The target was TraB.

Target sequence: MASTPNSLNPTGPAPKMMPEGSRKVCVLNGSRQLDQVVKGEWMTIKVLPENGLPKGIYQLAEATKPDTGKDGKESAYTGQVLHVDSKAVYQLSGKGIVEHSRSAFADLEAKGDQIVAGRTYTVGYVNGKGTARPGQAASLAQQQQRSASKGGGISL

Starting minibinder sequence: QEYFSNPNFFKAFLKSGSRRARRRYFRWKFRRLLQALKDLEEAAAAGDREEVAMLLRYIQDQKPRLRRGGPRLFRRFMRAYREVLRRIQQQ

Computed backbone of the complex, before any changes:
């Protein structure tokens, strides 16, 4: 868990408080709870549906930025969306949290789709541009994307 | 977005601090923390060390806010919490 200290225990000292305004998502009690540090203490500011997200305490400040690719390199991140705000989409991917610019979901949103926490997306990056698609068919979609342009382009 | 209709007492508490909204918020927090204690004891009985650690962390993070709701709810919670901890540590 990204924010859990290695030595957490009920008899040890409490973990150090995060800076004012820090946010975390607590998936427990059948819900997803958004907490923020307010006046040096965690305050619950929203309670949202769990949506099948794994139980845990997720510190949003510990999210990492994706490798957005350079020199034609590609990267892809697959996993459930944890949290959506106005500028970013936080995704559970691998062992951590990846913070995508919300612009990586712009094509989906332009089609009228909403970004749904708990839903699995694959976010691919080529030359700094991120493109999100629902589901785990990233490798199949990549193969079909290349084949479809040639297969459909066997237009003779 | 992901935020669906939240309970009005969050907004009332955060904006106005009215006595009624404050009472509802802290009673809700108290009940939520009691549920976390039940989950904690169940996780411990199941040997789920990762969930135990997560719940202990959650409770430690949330206790200071509950204390602001007055001594009665806080003392009731802490009594229950210490008893659960005692039982878990003796397993």

None of these binders was made or assayed; all structures and binding effects are computed predictions.

## Step 1

After R32→G + A36→H + R65→I, the binder was predicted to bind more loosely. G32 kept a backbone hydrogen bond to target N29 but lost the arginine's bonds to S31 and Q33, while H36 gained contacts with target L28 and N29. I65 gave up a salt bridge to target E41. The binder shifted, and no single replacement could be blamed.

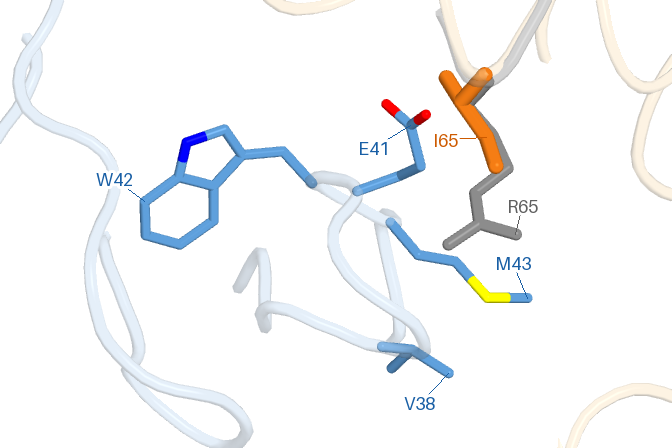
R65→I beside target V38, E41, W42 and M43, with the old side chain gray, the new one orange and target residues blue. Throughout, dashed lines are the polar contacts of just the one model drawn; some don't hold up in repeat predictions, and the text doesn't count them.

## Step 2

Judged against the parent sequence, still the starting design, the R65→A variant's modelled hold was firmer, and it became the new parent. Alanine in helix 3 surrendered the salt bridge to target E41 and a hydrogen bond to the V38 backbone. However, binder R68 now bonded to the backbone of target V38 and K39, and binder F26 replaced L14 against target M43. Removing a long side chain may have let its neighbours settle more favorably.

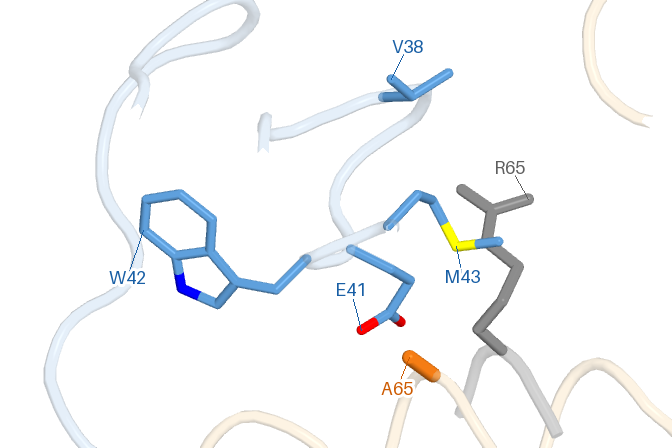
R65→A with target V38, E41, W42 and M43.

## Step 3

F13→L + R32→Q + R49→Q helped predicted binding, and all three were carried forward. Q32, whose amide can both donate and accept hydrogen bonds, kept the link to target Q33 and traded one with S31 for another with N29. Binder L13 and Q49 lost contact with target M43 and A2, respectively. The binder repositioned, bringing its Y3 and F4 against target V47 and L48 and pairing its K11 backbone with that of target I45. This added strand contact may explain the gain, which belonged to the set as a whole.

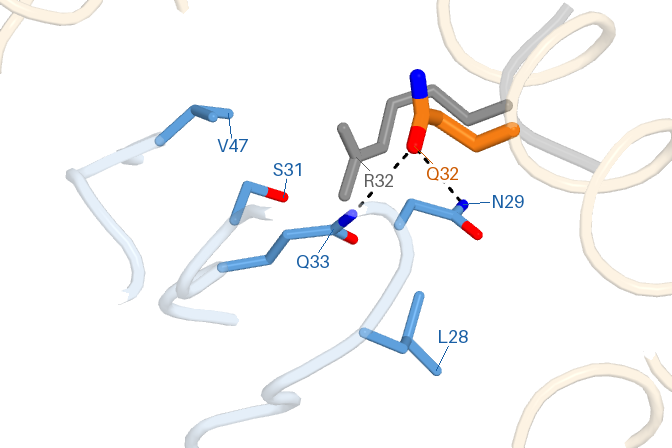
R32→Q with target L28, N29, S31, Q33 and V47.

## Step 4

Applied to this binder, Q89→A was predicted to be neutral. Neither side chain at this helix 4 position engaged the target consistently, and the parent sequence was retained.

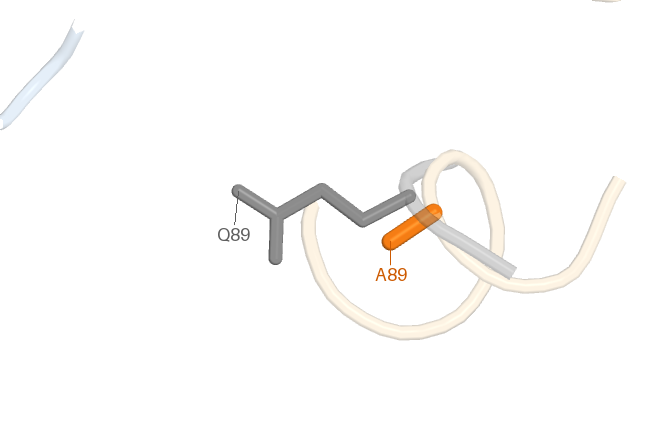
Q89→A, with the old binder overlaid on the new pose and no target residue near enough to draw.

## Step 5

Variant N8→E + K11→A + G70→A was computed to preserve affinity and was not adopted. Binder E8 formed a salt bridge with target K46. A11 lost side-chain packing against target I45 but kept the backbone hydrogen bond, and A70 remained off the interface. The gain and loss may have cancelled, or both may have been small.

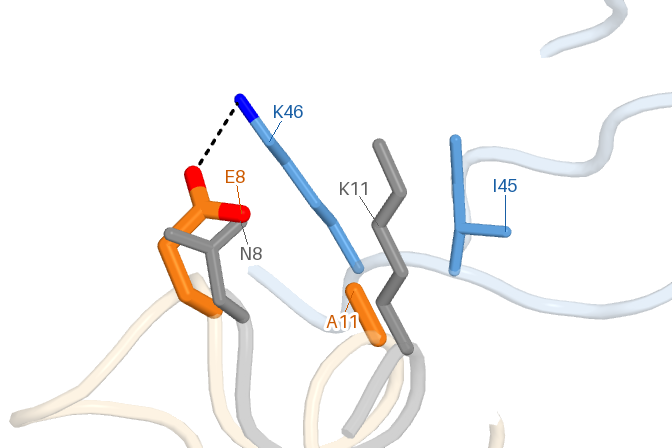
K11→A and N8→E with target I45 and K46.

## Step 6

For E42→R, the binding prediction was essentially unchanged, so the parent stood. The glutamate had made no lasting contact, whereas the arginine placed a positive charge near target K55. Any repulsion between these flexible side chains appeared minor.

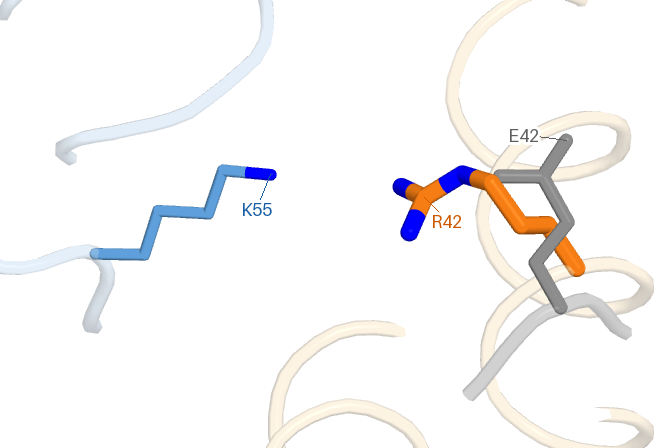
E42→R with target K55.

## Step 7

After R82→H, the binder was expected to bind as before. Histidine rested against target P10, which the arginine had not steadily reached, but this added loop contact brought no evident benefit and was not kept.

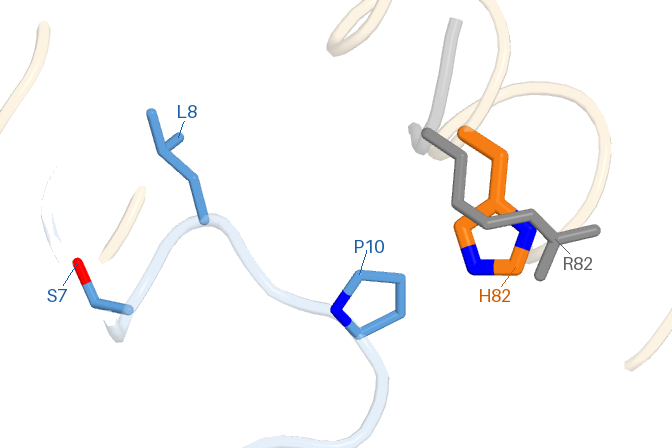
R82→H with target S7, L8 and P10.

## Step 8

Relative to the parent sequence, the F4→V + Q35→S + D61→W variant's predicted hold was far looser. Binder F4 had covered target S31, V47, L48 and P49; the smaller valine only grazed V47. W61 reached target P15 and I57 but forfeited the aspartate's salt bridge with K24. Binder S35 hydrogen-bonded to target N29, while binder Q32 lost its bonds there. Lost aromatic packing, charge pairing and hydrogen bonding were all plausible causes, and the set was rejected.

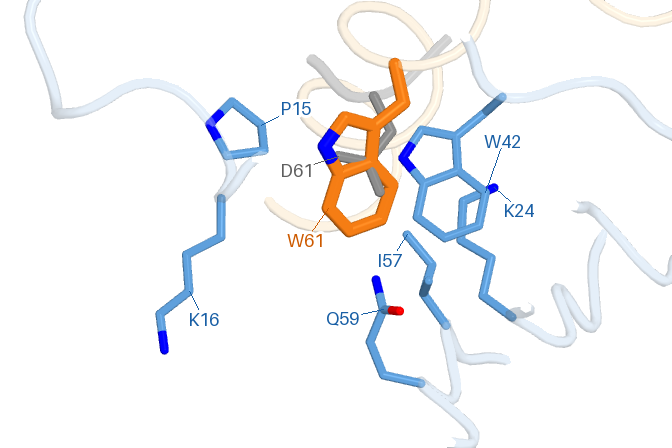
D61→W with target P15, K16, K24, W42, I57 and Q59.

## Step 9

Y25→H + K29→F + K63→M severely hurt predicted binding. In the parent's helix 2, Y25 lay against target M43 and T44 and bonded to the T44 backbone, while K29 also bonded to T44. Neither replacement maintained a contact, and the binder moved. Binder K63 had only brushed target P10, so disengagement from T44 seemed the likelier cause, although the replacements were not tried separately.

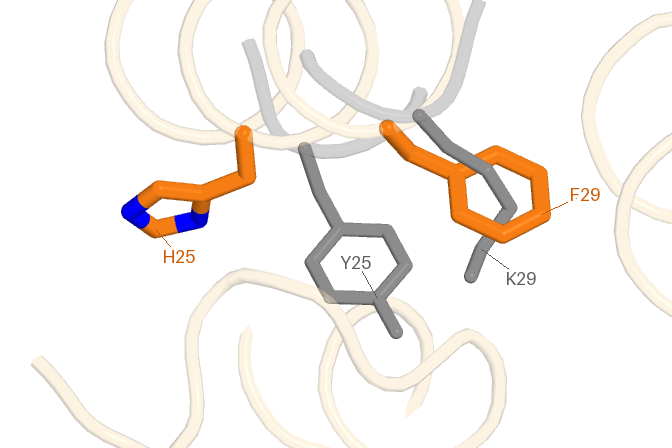
Y25→H and K29→F, with the old binder overlaid on the new pose and no target residue within drawing range.

## Step 10

R57→Q + Q62→N + Q89→A was predicted to be neutral for binding and was set aside. Binder Q57 preserved packing against target I57 and added a hydrogen bond to the A14 backbone. The shorter N62 lost the bond to target D35, and A89 again contributed no contact. One hydrogen bond may have offset the other.

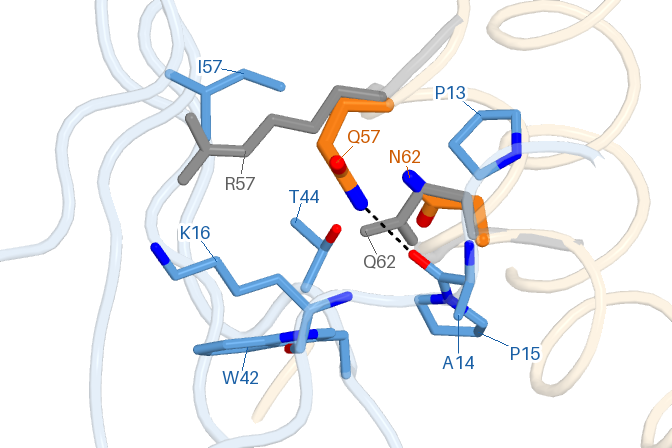
R57→Q and Q62→N with target P13, A14, P15, K16, W42, T44 and I57.

## Step 11

Variant L14→Q was modelled as affinity-preserving, leaving the parent in place. Binder L14, back against target M43 in the parent, lost that contact as glutamine. Binder F4 also withdrew from target L48 and P49, and the backbone bond between binder K11 and target I45 disappeared. The contacts did not explain why these losses were tolerated.

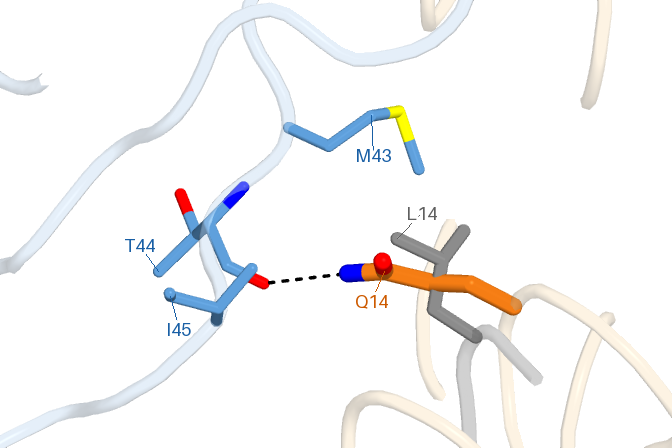
L14→Q with target M43, T44 and I45.

## Step 12

For Q32→K + R57→F + Q60→F, predicted binding weakened relative to the parent sequence. Binder K32 bonded to target S31 and the N29 backbone but lacked the glutamine's bond to Q33. F57 stayed against target I57, while F60 contacted target N9 instead of P15. The altered polar network may have been costly, but the phenylalanines could not be ruled out.

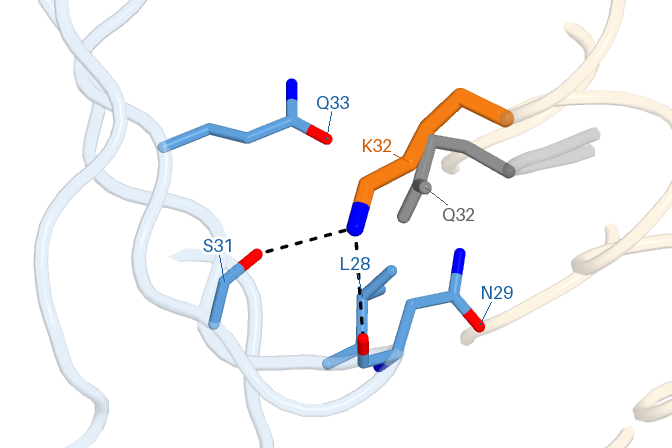
Q32→K with target L28, N29, S31 and Q33.

## Step 13

After F26→M, the binder was predicted to bind about as well as the parent, which was kept. Methionine lost the ring's contact with target M43, and binder K29 lost its hydrogen bond to target T44. Tolerance of that second loss suggested that binder Y25 had mattered more in step 9.

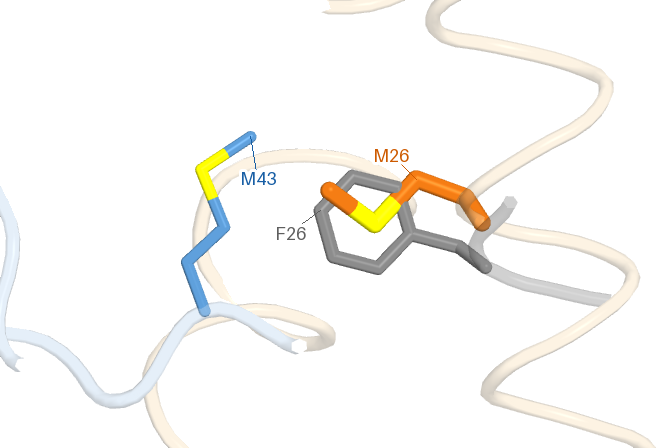
F26→M with target M43.

## Step 14

The R82→S variant's computed hold was neither firmer nor looser than the parent's. Serine only skimmed target P10, where arginine had no stable contact. As in step 7, this position appeared permissive, and R82 stayed.

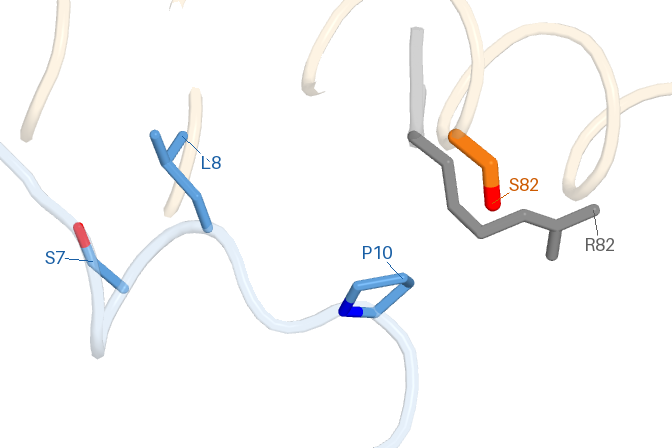
R82→S with target S7, L8 and P10.

## Step 15

P7→E + M54→L + R57→W hurt modelled binding and was discarded. Binder E7 and W57 kept their predecessors' contacts with target K46 and I57, and L54 added target L28 and K55. The binder shifted, losing the same F4 and K11 contacts as in step 11. Because those losses had been tolerated there, the contacts offered no clear explanation.

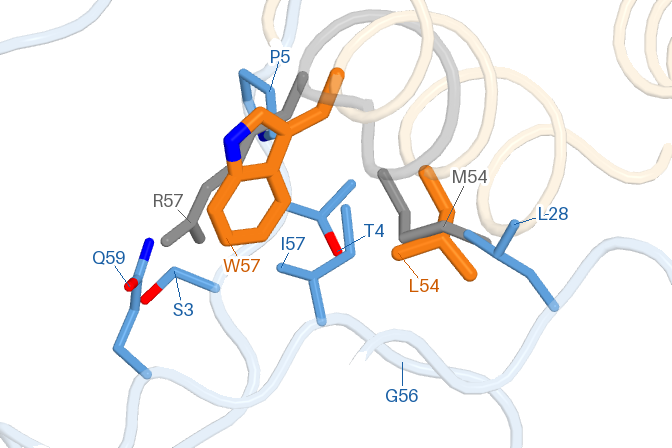
M54→L and R57→W with target S3, T4, P5, L28, G56, I57 and Q59.

## Final design and target preferences

The best predicted binder arose in step 3 and carried F13→L + R32→Q + R49→Q + R65→A.

Final sequence: QEYFSNPNFFKALLKSGSRRARRRYFRWKFRQLLQALKDLEEAAAAGDQEEVAMLLRYIQDQKPALRRGGPRLFRRFMRAYREVLRRIQQQ

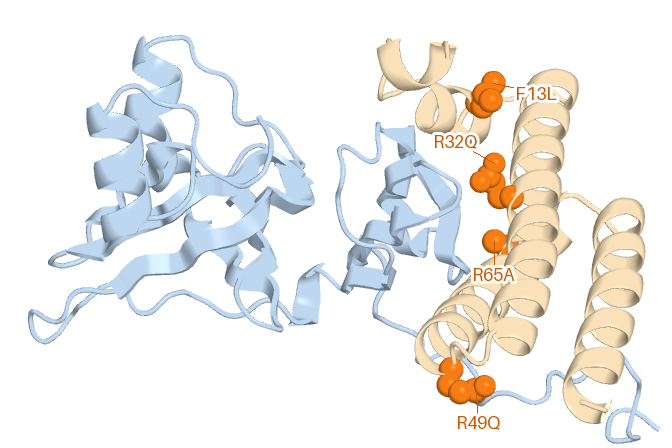
The final complex, with the target pale blue, the binder pale orange and side chains differing from the start as orange spheres.

The predictions favored aromatic side chains along the TraB strands: binder F4 against target V47 to P49, F10 against I45 and V47, Y25 against M43 and T44, W28 against Q33, T44 and V47, and Y58 against C26 and L28. Polar partners complemented them, with binder Y25 bonding to the target T44 backbone, Q32 to target N29 and Q33, and the acidic D61 and E51 pairing with target K24 and K55. Binder F10, W28, E51 and Y58 were never varied, so their roles rested on modelled contacts alone. At binder position 65, a small alanine was preferred to arginine despite the lost salt bridge.

The predictions most strongly disfavored the sets that removed binder F4 and D61, or Y25 and K29. Glycine or lysine at binder position 32 and aromatics at 57 also appeared only in variants predicted to be weaker, always alongside other replacements. Single replacements at binder positions 14, 26, 42, 82 and 89 made little difference, and an added contact alone was no assurance of tighter predicted binding.